Shaping a minibinder against ribosomal protein bL25

The surface covered by this binder ran across the beta strands of bL25, a protein of the large ribosomal subunit from Alphaproteobacteria, and onto neighbouring loops and a helix. It mixed nonpolar and aromatic side chains with polar groups and arginines.

The target sequence: MSKSTITFNVELRERVGTGGSRAARREGLVPGVLYGGGDKPVAISLKRNEVLKAIETGHFLSSTATLVHQGKKQLVIPQAIQMHPVSDQPMHVDLFRVSANQQIKVEVQVHFHGEEVSPGLKKGGTLNVVRHTVELLVPAGNIPESLDADVSTLEIGDNVKISDIKLPDDAEPTITDRDFTIATIAGRTAQAETTDEDGDEEATETEAAADEDNGEDEAED

The starting design, a helical minibinder of 88 residues: SMEGLTEEEVLERLREFKEEYRRRKKEFKSGEMDDEDYIEFYLDLMLEIAEAMQRLLELRRKKYGLTDSEYFENWRESWKEYVEEMNQ

Co-folded model of the target and the binder:
Amino acid sequence: MSKSTITFNVELRERVGTGGSRAARREGLVPGVLYGGGDKPVAISLKRNEVLKAIETGHFLSSTATLVHQGKKQLVIPQAIQMHPVSDQPMHVDLFRVSANQQIKVEVQVHFHGEEVSPGLKKGGTLNVVRHTVELLVPAGNIPESLDADVSTLEIGDNVKISDIKLPDDAEPTITDRDFTIATIAGRTAQAETTDEDGDEEATETEAAADEDNGEDEAED
Amino acid sequence: SMEGLTEEEVLERLREFKEEYRRRKKEFKSGEMDDEDYIEFYLDLMLEIAEAMQRLLELRRKKYGLTDSEYFENWRESWKEYVEEMNQ
């Protein structure tokens, strides 16, 4: 279930080519740009503590937010945030105006459940995630926080497809011409995770079979 | 302002903004420009880009007779693509 709980109390600023951003940052504000919705782009200032709190949710770029200005509310989607590379503080935020009924395309994270009881995983299979996110067309006022994929009944060789995932009532995948795969359970497959390629399964079976050799030190590679 | 500019003139302005951004970003990365001056430059530039994009997309809305929904998605997609290219 998703809900839009992020609220920013904002000030509008006029565009000027001088000093105003510097003053705003001194007062604990984060500058930004508000655009879209057919209205003229405007500069805004957000409170730094509110931006940081939103970032800490982990869902800032995948959820809606409400801007409050002089008691008036405007629903927005954060499009981008720039962080200072050294201090890791927010430098600016780009926000896009939306209405709650506006259909928008968003990438929603997939959460997997039942891994500990999956027959395939218990037998030594590996969960091979094909898609970590799914692009959905949803109303801006009802963006799901995540999608749940249940793998508790899967055997080696089974998969989870988009049809197996429960979607919110108003949501649909942007890909509608096929039942695409979210994840599979693969048999024993070594994955290369190092920079030295000592785990490359396509390299040779001799290396893959030599977890402990026959008392020989075959330091060939 | 962007009033009265043709589509081609607006596209040239957008190209110039992208070039200006890359030059200033280089100055910022080399330490020739402090954080606050860079941020102020960036915000002013983003507003100019947004105004140019609005002009461009309004011209295309008229040319192709776009619905409100098509215009909304065109704006969102064009902005995303431009900002991504600008930051490459």

All structures and binding outcomes here came from computation, and none was measured. At each step, substitutions were made in the current lead, the best binder so far, and the variant was compared with it.

1. Phe72Ser removed a ring on the binder's third helix that lay against target Phe96, Val98, Gln102 and Ile104. The bottom line was that predicted binding was unaffected. Serine hydrogen-bonded to target Gln102, perhaps offsetting the lost packing. The starting design remained the current lead.

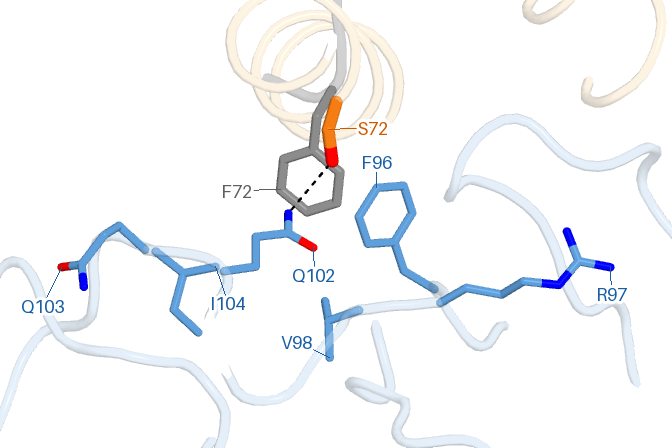
Phe72Ser near target Phe96 and Gln102, with the old side chain gray, the new one orange and target residues blue. In every panel, a dashed line is a polar contact in that particular model; a bond that most other predictions lack is treated as absent in the text.

2. Met46Leu/Glu48Phe/Arg76Leu spanned the second and third helices. Binder Met46 had grazed target Val33 and Asp94, Glu48 had grazed target Arg15, and Arg76 had met target Phe96 and the Lys105 backbone. With these in place, the binder matched the current lead in the prediction. Leu46 packed more closely, Phe48 found no lasting partner, and Leu76 kept only target Phe96, so gains and losses may have cancelled.

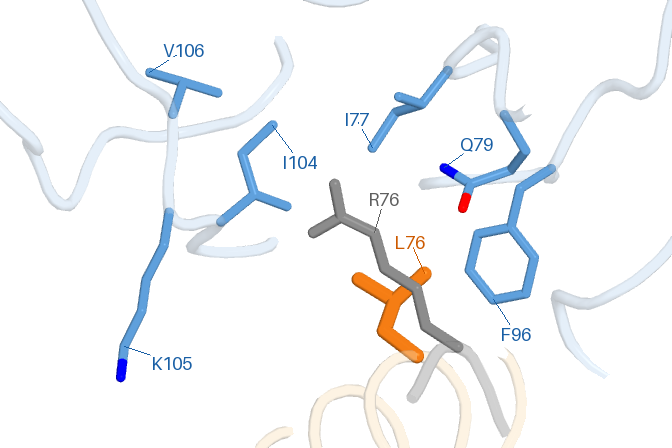
Arg76Leu near target Phe96 and Lys105.

3. Glu40Thr/Tyr42Lys/Tyr71Phe replaced a glutamate lying along target Gly17 to Ser21, a tyrosine against target Gln82 and His92, and a tyrosine without steady contacts. Set against the current lead, its computed binding was indistinguishable. Thr40 hydrogen-bonded to target Arg25 and Lys42 to target Gln82, plausibly compensating, while Phe71 stayed unengaged.

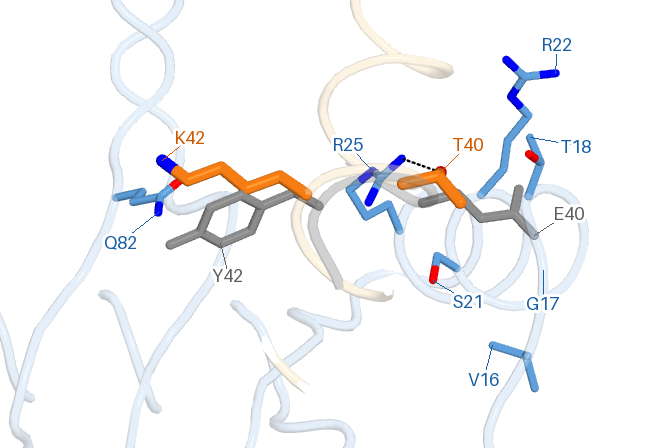
Glu40Thr/Tyr42Lys near target Ser21, Arg25 and Gln82.

4. Glu36His/Phe72Leu altered a salt bridge to target Arg22 and the ring beside target Phe96. The pair seemed not to matter for modelled binding. His36 hydrogen-bonded to that arginine and Leu72 kept the ring's partners, suggesting that both were adequate stand-ins.

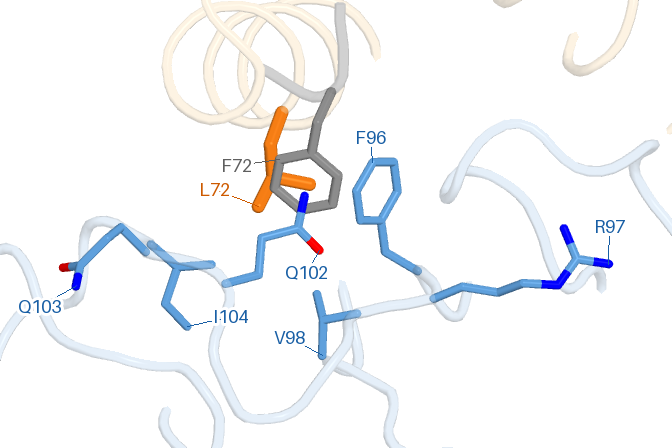
Phe72Leu near target Phe96, Val98 and Ile104.

5. Asp34Glu/Glu40Asp/Glu51Lys changed an unengaged loop residue, a glutamate bonded to the target's Gly19 backbone, and another paired with target Arg15. The change was predicted to be affinity-neutral. Glu34 stayed free, Lys51 rested on target Pro41, and Asp40 formed a salt bridge with target Arg25, possibly making up for the one lost.

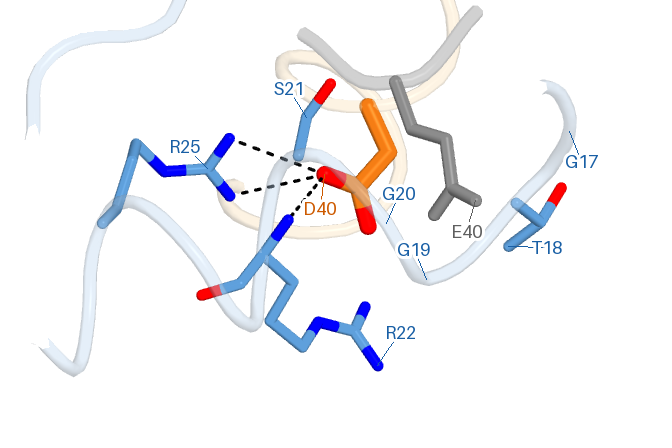
Glu40Asp near target Gly19 and Arg25.

6. Glu40Leu/Phe72Leu revisited the contacts around target Gly19 and Phe96. In sum, predicted binding did not move. Leu40 leaned on target Ser21 and Arg25, and Leu72 on target Phe96 and Gln102. The backbone hydrogen bond was apparently dispensable.

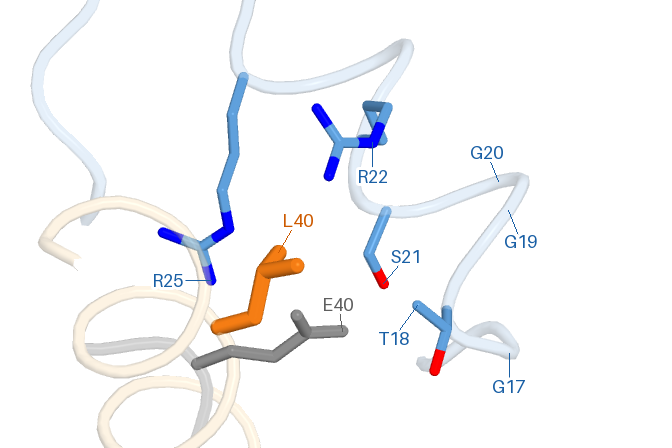
Glu40Leu near target Ser21 and Arg25.

7. Ile39Asn/Met46Glu put polar groups where isoleucine had contacted target Arg25 and Met91, and methionine had brushed target Val33 and Asp94. The modelled binder performed on a par with the current lead. Asn39 scarcely reached the old partners. Glu46 touched target Val33 and hydrogen-bonded to target His92, a gain perhaps offset by the like charge of target Asp94.

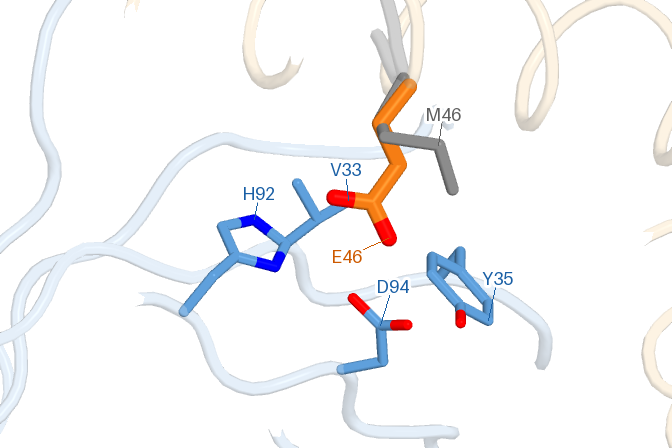
Met46Glu near target Val33, His92 and Asp94.

8. Glu48Leu/Phe72Ser replaced a glancing contact with target Arg15 and the ring against target Phe96 and Ile104. Its computed binding could not be told from the current lead's. Leu48 settled against that arginine, while binder Ser72 and Arg76 hydrogen-bonded to target Gln102 and Gln79 respectively, possibly balancing the missing ring.

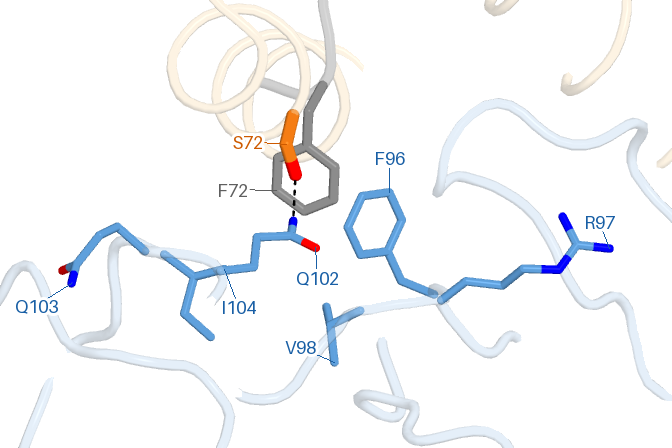
Phe72Ser near target Phe96, Gln102 and Ile104.

9. Glu36Lys/Asp37Ala removed acids by target Arg22, the first salt-bridged to it and the second just within reach. This appeared to make no difference to predicted binding. Neither new residue held a contact, which suggested that the salt bridge contributed little.

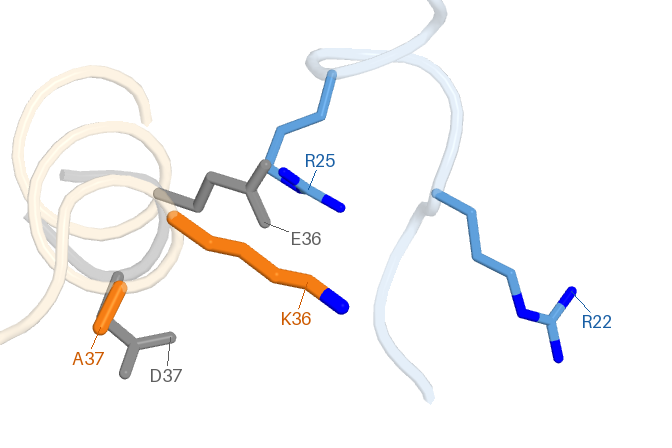
Glu36Lys/Asp37Ala near target Arg22 and Arg25.

10. Asp35Thr/Glu36Tyr changed the residues bonded to target His84 and Arg22. The expected effect on affinity was neutral. Thr35 skimmed target Met91, and Tyr36 lay against target Arg22 and Arg25. Aromatic rings suit arginines, which may have covered the losses. The starting design was still the current lead.

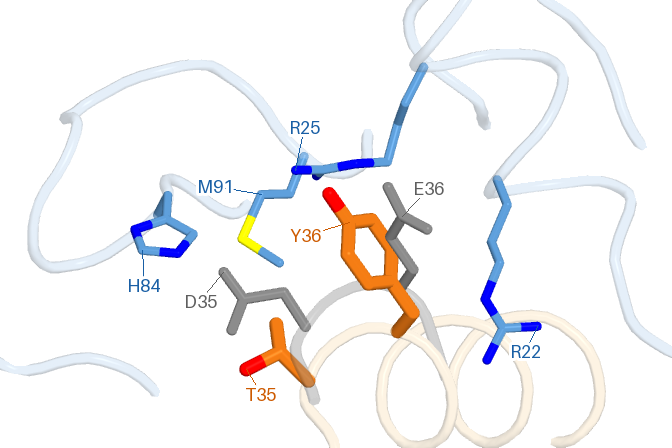
Asp35Thr/Glu36Tyr near target Arg22, Arg25 and His84.

11. Leu43Ala shortened a second-helix side chain that sat against target Pro31 and His92. The bottom line was greatly improved predicted binding, and this variant became the current lead. Alanine kept the proline contact. Elsewhere, binder Ile39 reached target His84, binder Asp44 formed a salt bridge with target Arg13, and binder Trp79 hydrogen-bonded to target Asp94. Leucine had probably been too bulky to let the helix settle onto the strands.

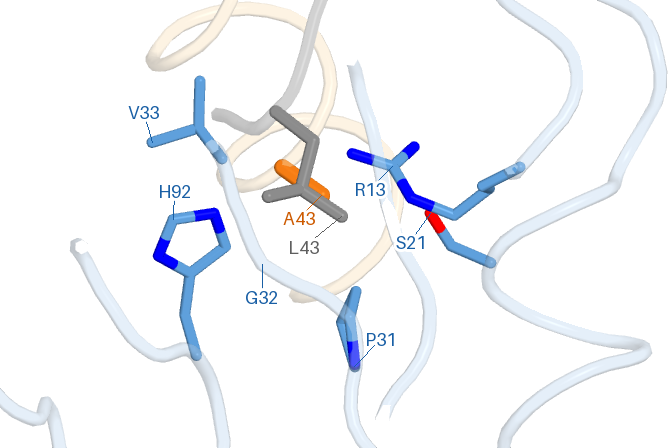
Leu43Ala near target Arg13, Pro31 and His92.

12. Glu36Asp/Ser69Asp/Val83Gln replaced residues that respectively touched target Arg22, grazed target Gln102 and had no steady partner. With these in place, the binder was predicted to equal the current lead. Asp36 formed salt bridges with target Arg22 and Arg25, while Asp69 and Gln83 hydrogen-bonded to target Gln102 and Asp94. Losses may have offset this: binder Ile39 left target His84, and binder Glu73 lost its bond to the target's Lys105 backbone.

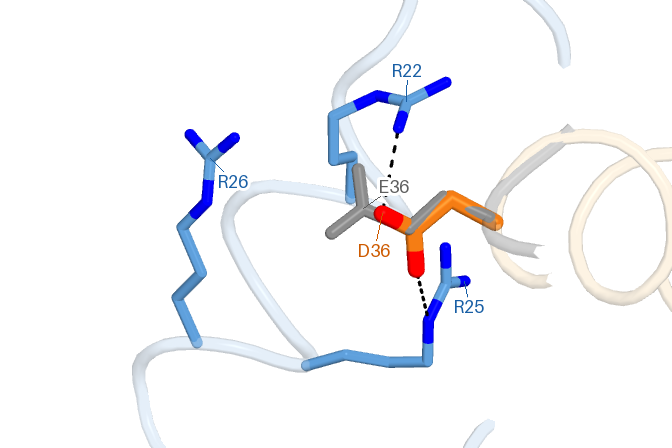
Glu36Asp near target Arg22, Arg25 and Arg26.

13. Leu47Phe enlarged a second-helix residue nestled against target Arg15, Pro41 and Val42. Compared with the current lead, its modelled binding was inferior, and it was dropped. The ring touched target Pro41, Val42 and Ala43 but no longer the arginine, suggesting that it fitted this spot less well than branched leucine.

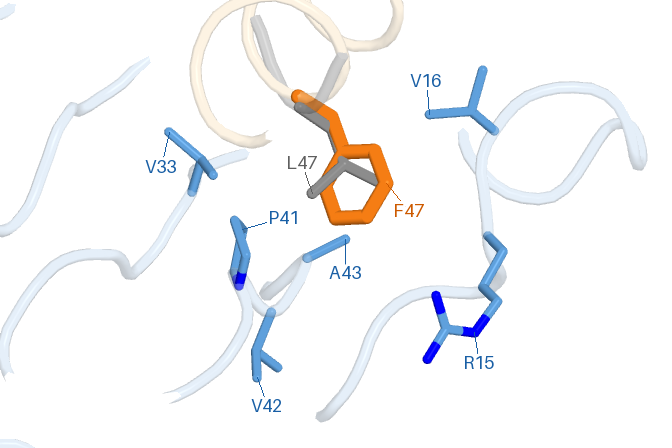
Leu47Phe near target Arg15, Pro41 and Val42.

14. Glu36Asp/Val83Gln again changed the glutamate beside target Arg22 and the unengaged valine. The pair seemed immaterial to computed binding. Asp36 paired with target Arg22 and Arg25, and Gln83 bonded to target Asp94, but binder Ile39 lost target His84. The added polar bonds may barely have repaid the cost of shedding water.

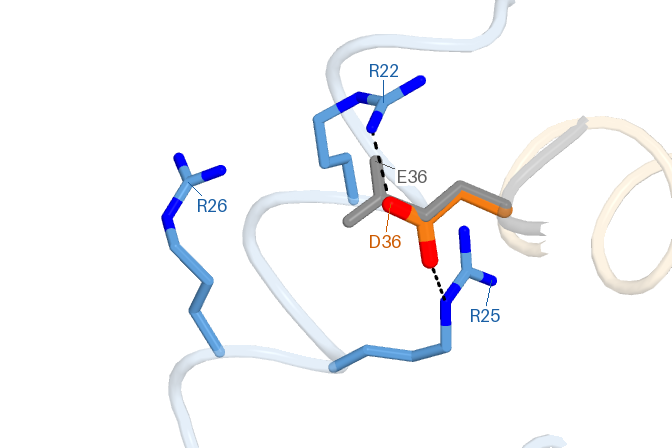
Glu36Asp beside target Arg22 and Arg25.

15. Phe72Ser/Glu73Asn/Trp79Gln reworked the third helix, where phenylalanine had covered the patch around target Phe96, glutamate had held target Lys105, and tryptophan had bonded to target Tyr35 and Asp94. The change was predicted to enhance affinity and was carried forward. Ser72 touched target Phe96 and bonded to target Gln102, Asn73 hydrogen-bonded to the target backbone at Gln103 and Lys105, and binder Gln79 rested on target Tyr35. Binder Glu77 also gained a salt bridge to target Lys105. Smaller side chains may have let the helix approach that strand, although no single substitution could be credited.

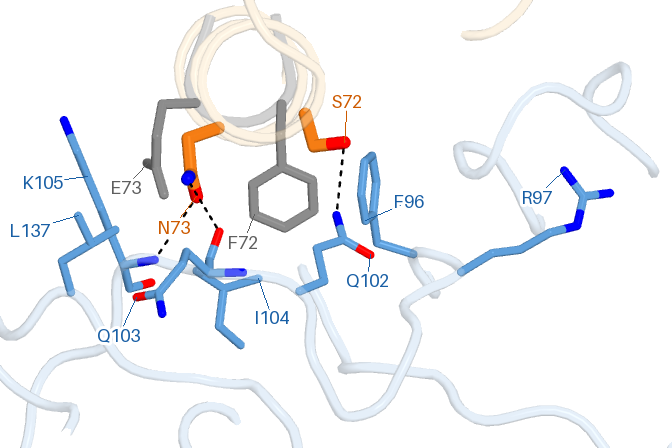
Phe72Ser/Glu73Asn near target Phe96, Gln102, Gln103 and Lys105.

16. Ser69Asp/Val83Gln replaced a serine now bonded to the target's Gln103 backbone and a valine still without a partner. The result was improved predicted binding, and the variant became the current lead. Asp69 lay against target Gln103, and Gln83 brushed target Tyr35, Ala80 and Asp94. Binder Tyr42 gained a hydrogen bond to target Gln82, and binder Gln79 met the target's own Gln79. These modest contacts did not clearly explain the gain. The pair had been neutral alongside Glu36Asp in step 12, so context probably mattered.

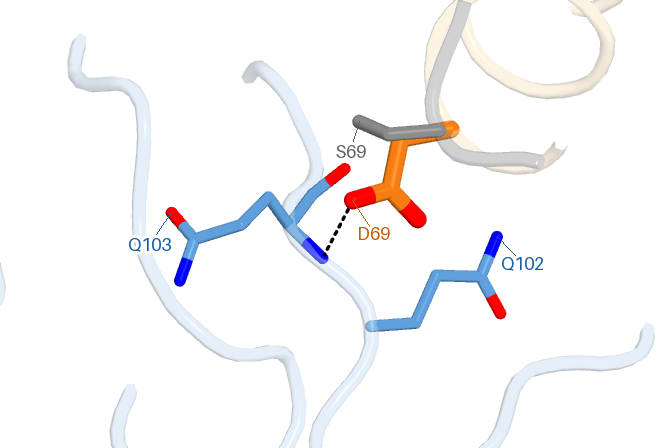
Ser69Asp near target Gln102 and Gln103.

17. Phe28Lys replaced a first-helix ring that rested on target His84 and Pro85. With lysine in place, the binder matched the current lead in predicted binding, and the substitution was not kept. Lys28 made no lasting contact, so the ring's packing appeared optional.

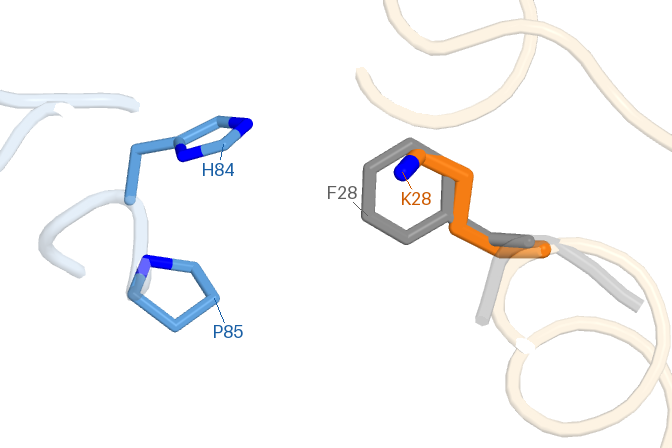
Phe28Lys near target His84 and Pro85.

The best design in the series came from step 16. It carried Leu43Ala/Ser69Asp/Phe72Ser/Glu73Asn/Trp79Gln/Val83Gln, had a confidently modelled interface, and was predicted to bind far better than the start.

Its sequence: SMEGLTEEEVLERLREFKEEYRRRKKEFKSGEMDDEDYIEFYADLMLEIAEAMQRLLELRRKKYGLTDDEYSNNWRESQKEYQEEMNQ

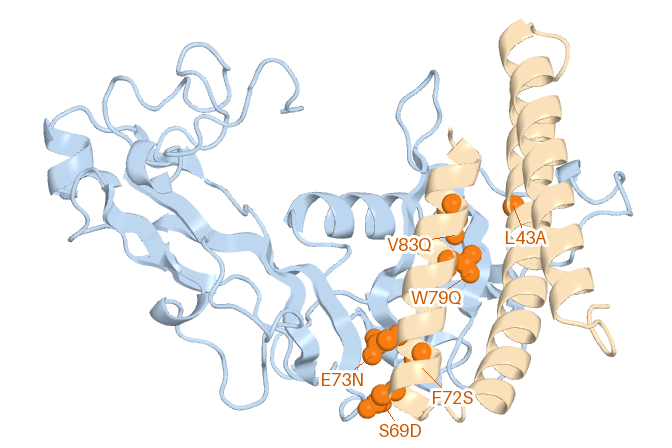
The final complex, with the target pale blue, the binder pale orange and side chains that differ from the start as orange spheres.

So what did this target want from a binder? On the second helix, the predictions favored a close fit: a small alanine at position 43 against target Pro31, and leucine at 47 against target Arg15, Pro41 and Val42. Around them, binder Asp35, Ile39 and Tyr42 met target His84, Met91 and Gln82, though each tolerated replacement in the starting design. Binder Tyr38, Ala50, Gln54 and Trp75 also lined the interface but were never varied.

On the third helix, the predictions favored polar side chains, taken as groups: Ser72, Asn73 and Gln79, with the asparagine bonding to the backbone of a target strand, and then Asp69 and Gln83 on that background. Extra salt bridges from position 36 to the target's arginines brought no evident benefit. What the predictions argued against was excess bulk in the middle of the second helix, whether leucine at 43 or phenylalanine at 47.